Client: The target is a helix-turn-helix transcriptional regulator from Microbacterium.

Target sequence: MTDGTAQIADKTRGVAAEKRLSQETIAATLGISRQAVNARFTGKVPFTAPEILTLAEATDLPVSRFFPERAS

Starting binder: SRREEIIEFYRETFPELDEELTEEEIDALLSVKTKEDFFALFALILYQAAIREAEKKGEDIEEFVMRLYDRFVERFEEVTGYRILQ

Predicted structure:
Amino acid sequence: MTDGTAQIADKTRGVAAEKRLSQETIAATLGISRQAVNARFTGKVPFTAPEILTLAEATDLPVSRFFPERAS
Amino acid sequence: SRREEIIEFYRETFPELDEELTEEEIDALLSVKTKEDFFALFALILYQAAIREAEKKGEDIEEFVMRLYDRFVERFEEVTGYRILQ
Repeated sequence: MTDGTAQIADKTRGVAAEKRLSQETIAATLGISRQAVNARFTGKVPFTAPEILTLAEATDLPVSRFFPERAS
Repeated sequence: SRREEIIEFYRETFPELDEELTEEEIDALLSVKTKEDFFALFALILYQAAIREAEKKGEDIEEFVMRLYDRFVERFEEVTGYRILQ
């Protein structure tokens, strides 16, 4: 039921915590403001596909880590 | 070209979506290194575009998104030859 924006935000916050990335570091990585990162982390604004790809590359994780889980 | 194939696939498969793929989105799709990431990224693009369109039309968001996603999976496998394990 919950849309994927909130779930992606949860996944991305989890990755940030695991990789010990500050919002400032994420903002620099994505080329957006720290406020914009916060809006995405709270689910108010969805991460875009290019943003997710950039984070996946920066953290050396597959893109799927940022999406709701599916059994493979 | 693969770029043109992606654009035509999106346009033909999702006529309900007024928005087209942006150059930034296409570039991202062309830059991914695995087919799993390619599928996941494309699904994200579709997911977000479908939500915006459903809100614009006043449709049930979950139903609209699910309908387009199911079509995406079937058409994507048919056109590209990728196997989707979802």

Consultant: None of these binders has been made or tested, so all structures and binding effects are predictions.

Client: In the first trial, what does p.Gln48Glu do to the binder?

Consultant: It ranks worse than the starting design. The change puts a negative charge on the binder's third helix while keeping the side chain's length. Neither version settles into a reliable position on the target, so there are no contacts to explain the loss.

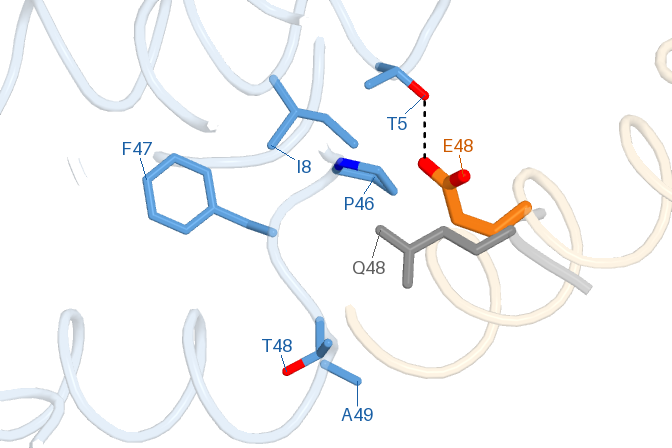
Close-up of p.Gln48Glu with target Pro46, Phe47 and Thr48 among the residues drawn; the old side chain is gray, the new one orange and the target's residues blue. Only one of the repeated predictions is pictured each time, with dashes for its possible hydrogen bonds; a bond that most other predictions lack is treated as absent in the text.

Client: And p.Leu44Gln, on the same helix?

Consultant: Predicted affinity decreases. A hydrophobic side chain becomes a polar amide, which is costlier to bury, but the binder's placement is uncertain both before and after. We keep the starting design.

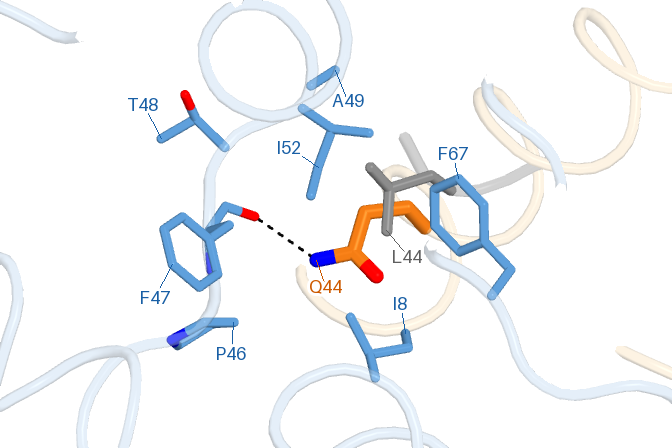
Close-up of p.Leu44Gln, including target Ala49, Ile52 and Phe67.

Client: How does p.Glu62Met fare, on the fourth helix?

Consultant: It ranks about the same. Trading an acid for a flexible, nonpolar side chain leaves the binding arrangement unresolved, and the change is not kept.

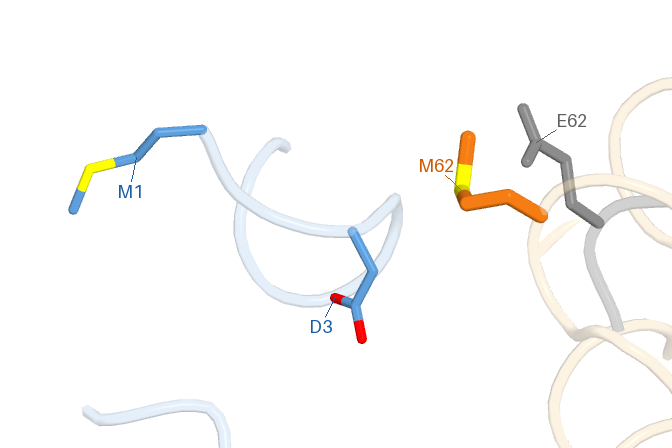
Close-up of p.Glu62Met with target Met1 and Asp3.

Client: What about p.Gln48Asn?

Consultant: That is a predicted gain. Where the Gln version had no dependable placement, binder Asn48 rests against target Pro46 and hydrogen-bonds to the backbone of target Phe47. Asn is one methylene shorter than Gln or Glu, which may put its amide at a suitable distance from this loop. This becomes the best design so far.

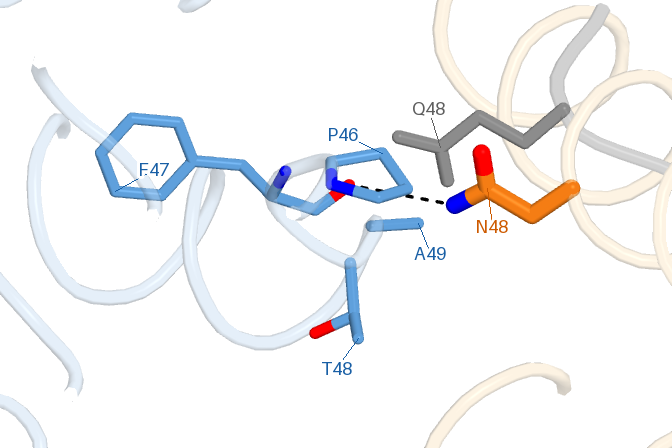
Close-up of p.Gln48Asn with target Pro46, Phe47, Thr48 and Ala49.

Client: With Asn48 in place, what happens with p.Glu25Gln?

Consultant: It is computed to be unfavorable. Glu25, on the binder's second helix, lies against target Pro50, and with Gln the complex is no longer well defined. The main difference is the missing charge, though a contact with proline does not explain why that would matter.

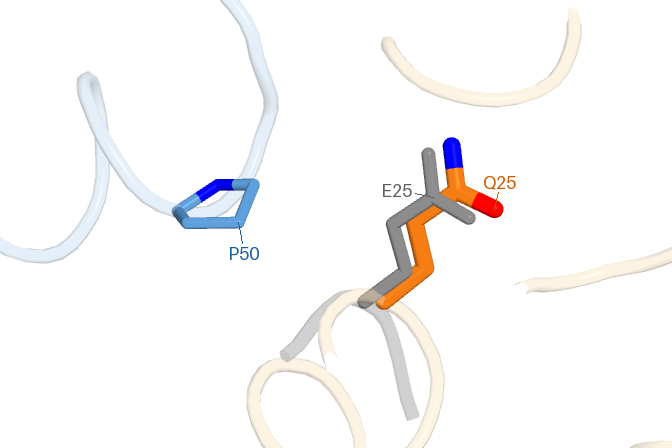
Close-up of p.Glu25Gln with target Pro50.

Client: What does p.Leu41Ala do, on the third helix?

Consultant: It brings a large predicted loss. Binder Leu41 nestles among target Ala49, Ile52, Val63 and Phe67, a hydrophobic patch. With Ala, the binder has no reliable placement. A lone methyl group probably leaves too much of that patch unfilled.

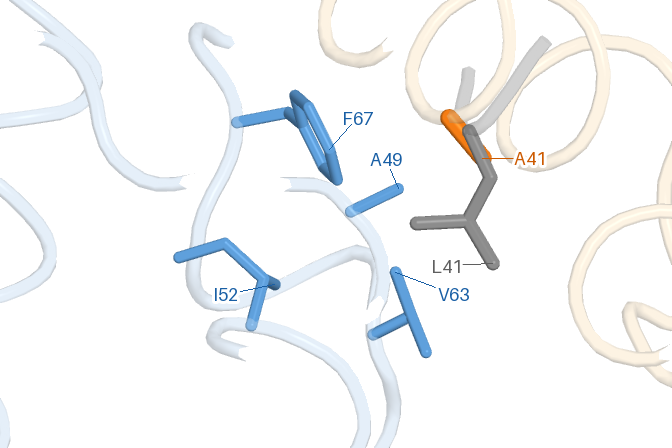
Close-up of p.Leu41Ala with target Ala49, Ile52, Val63 and Phe67.

Client: And p.Leu44Met?

Consultant: It ranks far worse than the best design so far. Binder Leu44 sits against target Ala49 and Phe67, on the same patch, and with Met the docking becomes uncertain. Both residues are hydrophobic, so the compact, branched shape of Leu seems to matter. That would also fit the loss with unbranched, polar Gln.

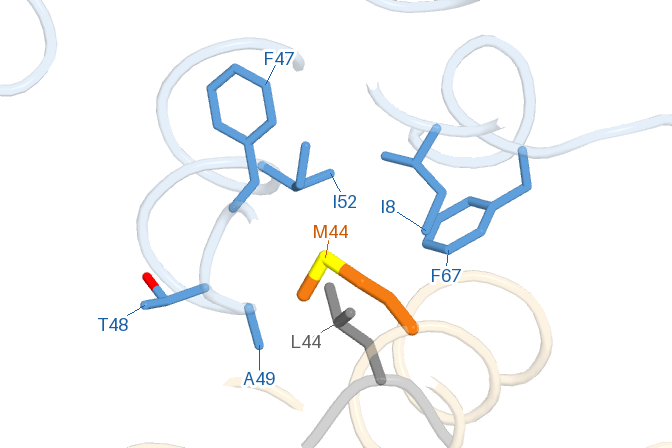
Close-up of p.Leu44Met, including target Ala49, Ile52 and Phe67.

Client: What is the outcome of p.Asp37Leu?

Consultant: Predicted affinity decreases sharply. Asp37, earlier in the binder's third helix, touches target Val63 and hydrogen-bonds to the backbone of target Ser64. Leu might seem a natural neighbor for valine, but its side chain cannot form that bond, which may be why the variant has no settled position.

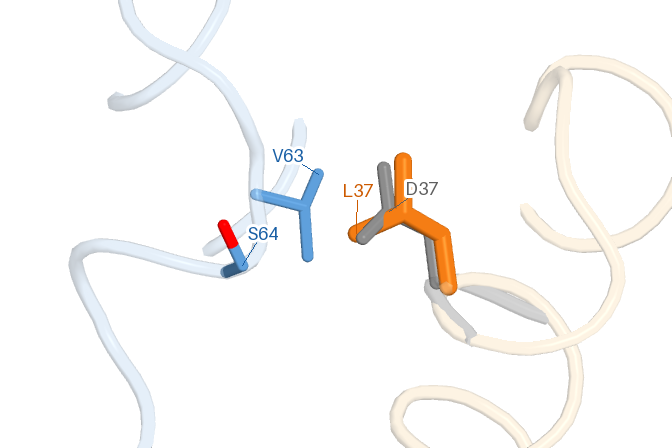
Close-up of p.Asp37Leu, laid onto the earlier design's pose, with target Val63 and Ser64.

Client: How about p.Asp37Tyr?

Consultant: This is also expected to reduce affinity greatly. A well-defined complex, with binder Asp37 beside target Val63, gives way to an uncertain one. Tyr can hydrogen-bond, but its hydroxyl sits at the far end of a bulky ring, probably a poor substitute for a short carboxylate.

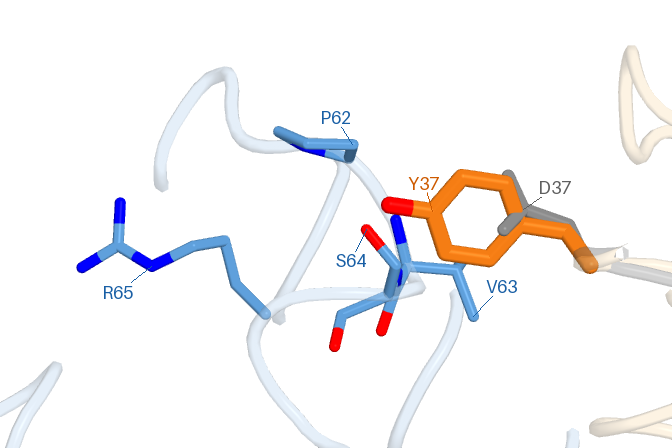
Close-up of p.Asp37Tyr, laid onto the earlier design's pose, with target Pro62, Val63, Ser64 and Arg65.

Client: And p.Asp37Gln?

Consultant: Another large predicted loss. Gln is polar but longer and neutral, and again no dependable arrangement replaces the one Asp makes at target Val63 and Ser64. The three substitutions suggest a preference for a short acid, though they cannot separate size from charge. Asp37 stays.

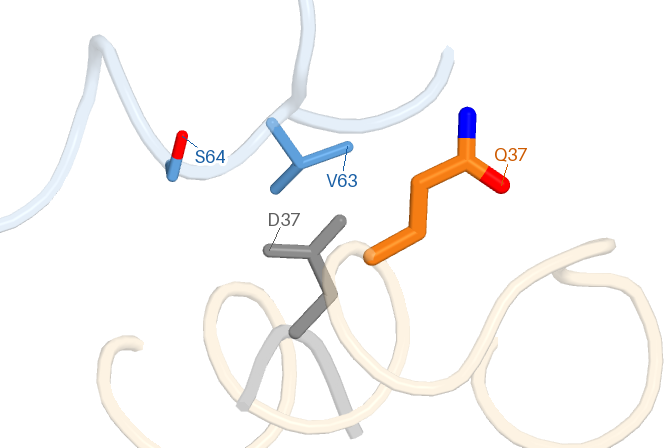
Close-up of p.Asp37Gln with target Val63 and Ser64.

Client: On the second helix, what does p.Glu24Tyr do?

Consultant: It ranks worse. Binder Glu24 leans on target Pro50, whereas Tyr only grazes it. Aromatic rings often stack well against proline, but this one apparently does not, so the change gives up some contact along with the charge.

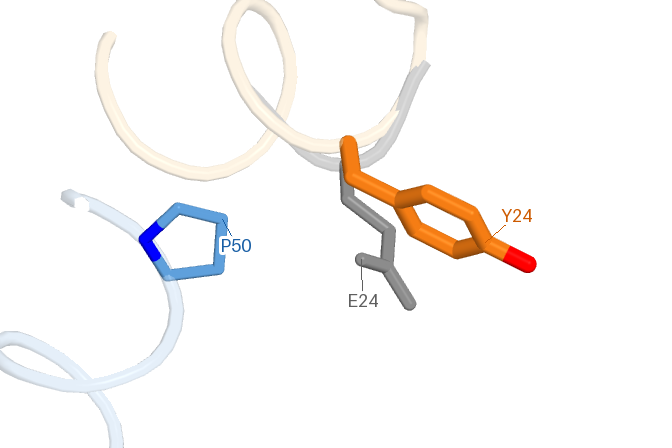
Close-up of p.Glu24Tyr with target Pro50.

Client: What comes of p.Leu44Phe?

Consultant: It is computed to be strongly unfavorable. Leu fits against target Ala49 and Phe67, while the Phe variant cannot be placed with confidence. The rigid ring may be too large for the space. With Gln, Met and Phe all falling short, this binder position appears to need Leu's particular shape.

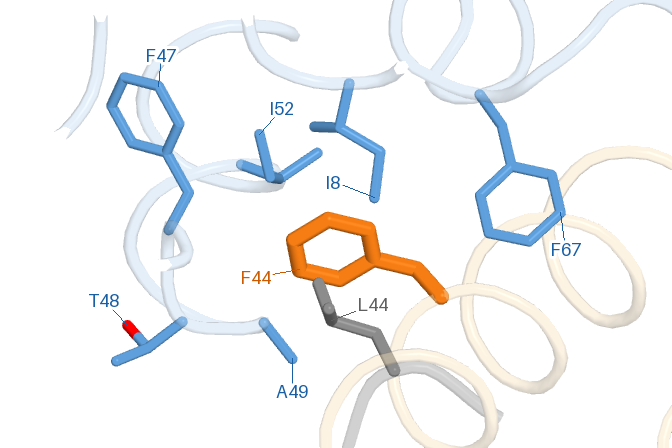
Close-up of p.Leu44Phe, including target Ala49, Ile52 and Phe67.

Client: How does p.Tyr47Met turn out?

Consultant: Predicted affinity increases substantially. Tyr47, on the binder's third helix, lies against target Thr2. Met instead meets target Gly4, and binder Ile51 gains a contact with Thr2. Glycine has no side chain, so a slim, flexible Met can plausibly approach it closely, and removing the ring may make room for Ile51. The best design so far now carries Met47 and Asn48.

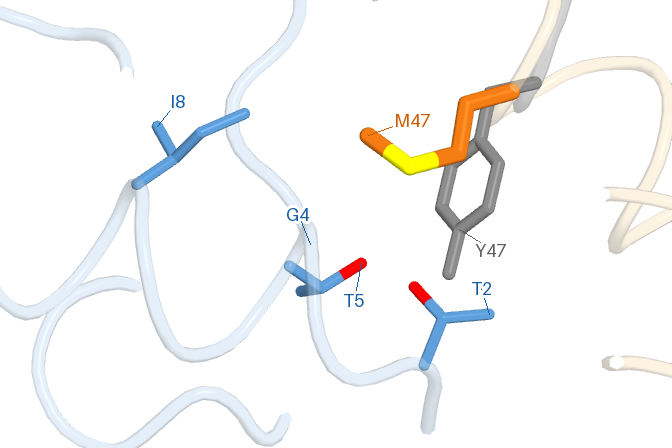
Close-up of p.Tyr47Met with target Thr2, Gly4, Thr5 and Ile8.

Client: On that design, what about p.Glu62Ile?

Consultant: It ranks far worse. Binder Glu62 only brushes target Met1, Thr2 and Asp3, yet with Ile the docking becomes unreliable. Such light contacts do not explain so large a loss. Ile's beta-branching may suit the helix less well than Glu or Met, but the neutral Met result came from a design with no settled placement, so the comparison is weak.

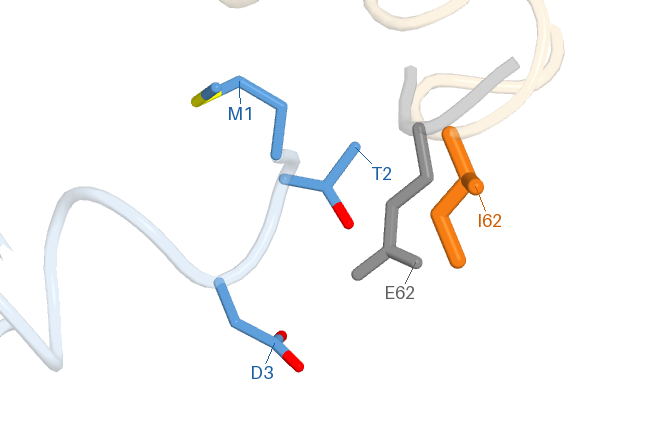
Close-up of p.Glu62Ile with target Met1, Thr2 and Asp3.

Client: What does p.Ala40Leu do, on the third helix?

Consultant: It is expected to enhance affinity considerably. Binder Ala40 reaches only target Phe67, while Leu spans Val63, Ser64 and Phe67. Binder Leu41 also picks up target Leu53. Binder Asp37 loses its hydrogen bond to the Ser64 backbone, but fuller coverage of the hydrophobic patch seems to outweigh that. Leu40 joins Met47 and Asn48 in the best design so far.

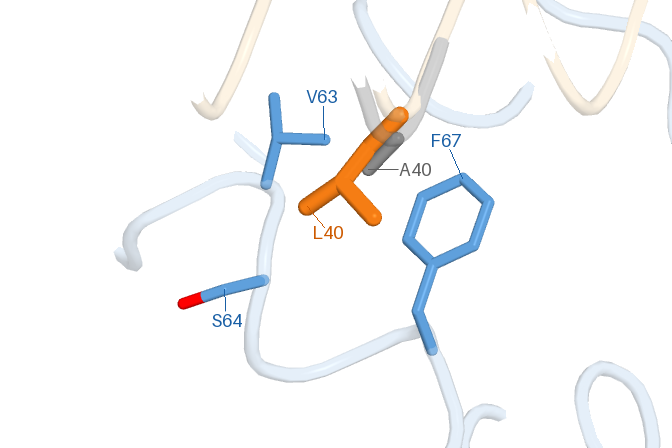
Close-up of p.Ala40Leu with target Val63, Ser64 and Phe67.

Client: And p.Glu25Asp?

Consultant: Predicted affinity is essentially unchanged. In this design binder Glu25 just skims target Pro50, and Asp is similarly light against Ala49 and Pro50. Given the loss with Gln, charge may matter more than length here, although the two changes are made on different designs. Glu25 stays.

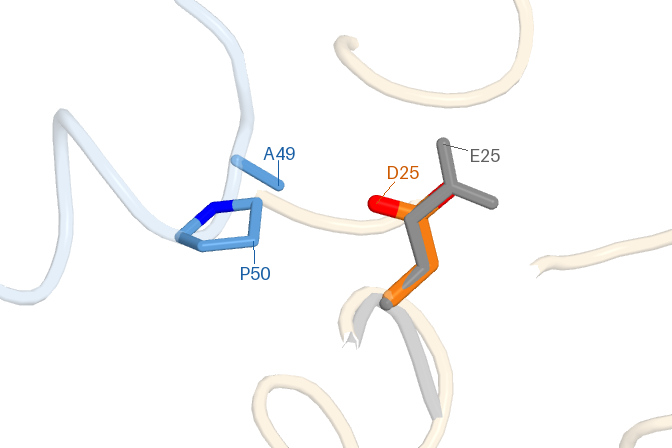
Close-up of p.Glu25Asp with target Ala49 and Pro50.

Client: What about p.Glu19Asp?

Consultant: There is no appreciable predicted gain or loss. Position 19 lies in a binder loop, and neither acid makes lasting contact with the target, so shortening it presumably has little to disturb. The change is not kept.

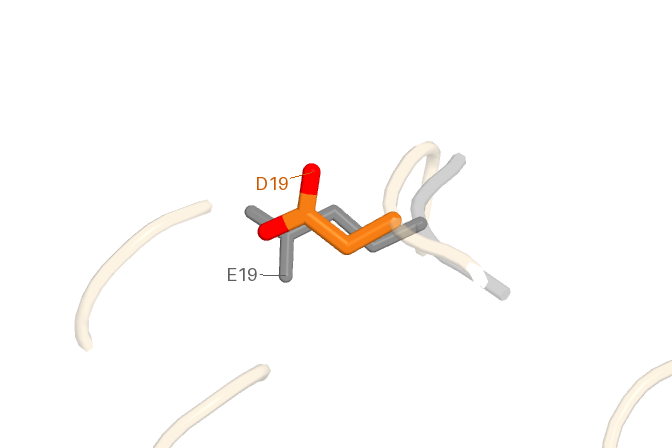
Close-up of p.Glu19Asp, with no target residue near enough to be drawn.

Client: Which design is best overall?

Consultant: The one with p.Ala40Leu + p.Tyr47Met + p.Gln48Asn. It ranks far better than the start, and its interface is predicted with confidence.

Final binder: SRREEIIEFYRETFPELDEELTEEEIDALLSVKTKEDFFLLFALILMNAAIREAEKKGEDIEEFVMRLYDRFVERFEEVTGYRILQ

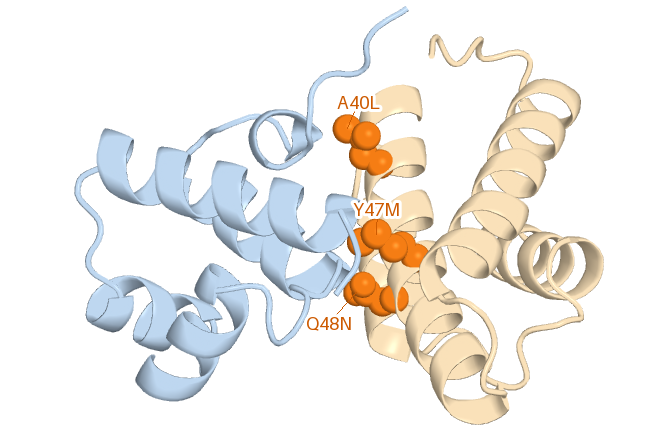
The whole final complex, with the target pale blue, the binder pale orange and the side chains that differ from the start as orange spheres.

Client: So what does this target want from a binder?

Consultant: The predictions favor a helix that lays leucines across the hydrophobic patch formed by target Ala49, Ile52, Leu53, Val63 and Phe67. Binder Leu40, Leu41 and Leu44 do this, with Ile45 also touching Ala49. On one side they favor the short acid Asp37 beside target Val63, though its alternatives are tried only before Leu40 arrives and the hydrogen bond disappears. On the other they favor the short amide Asn48, bonding to the backbone of target Phe47, and flexible Met47 against target Gly4, with binder Ile51 on target Thr2.

Around the edge, binder Ala28 meets target Pro50, and the backbone of binder Leu85 hydrogen-bonds to target Arg70, though neither is varied. Binder Glu62 ends up touching target Thr2 and bonding to the backbone of target Asp3, despite the like charge nearby. The predictions also favor keeping acids at binder positions 24 and 25.

In the binder, they argue against Ala at 40 or 41, against Gln, Met or Phe at 44, against larger neutral residues at 37, and against Tyr at 47, Gln or Glu at 48, and Ile at 62. Added hydrophobic bulk is favored where it appears to fill open space on the patch, and elsewhere the predictions favor matching the side chain's length and shape to its site.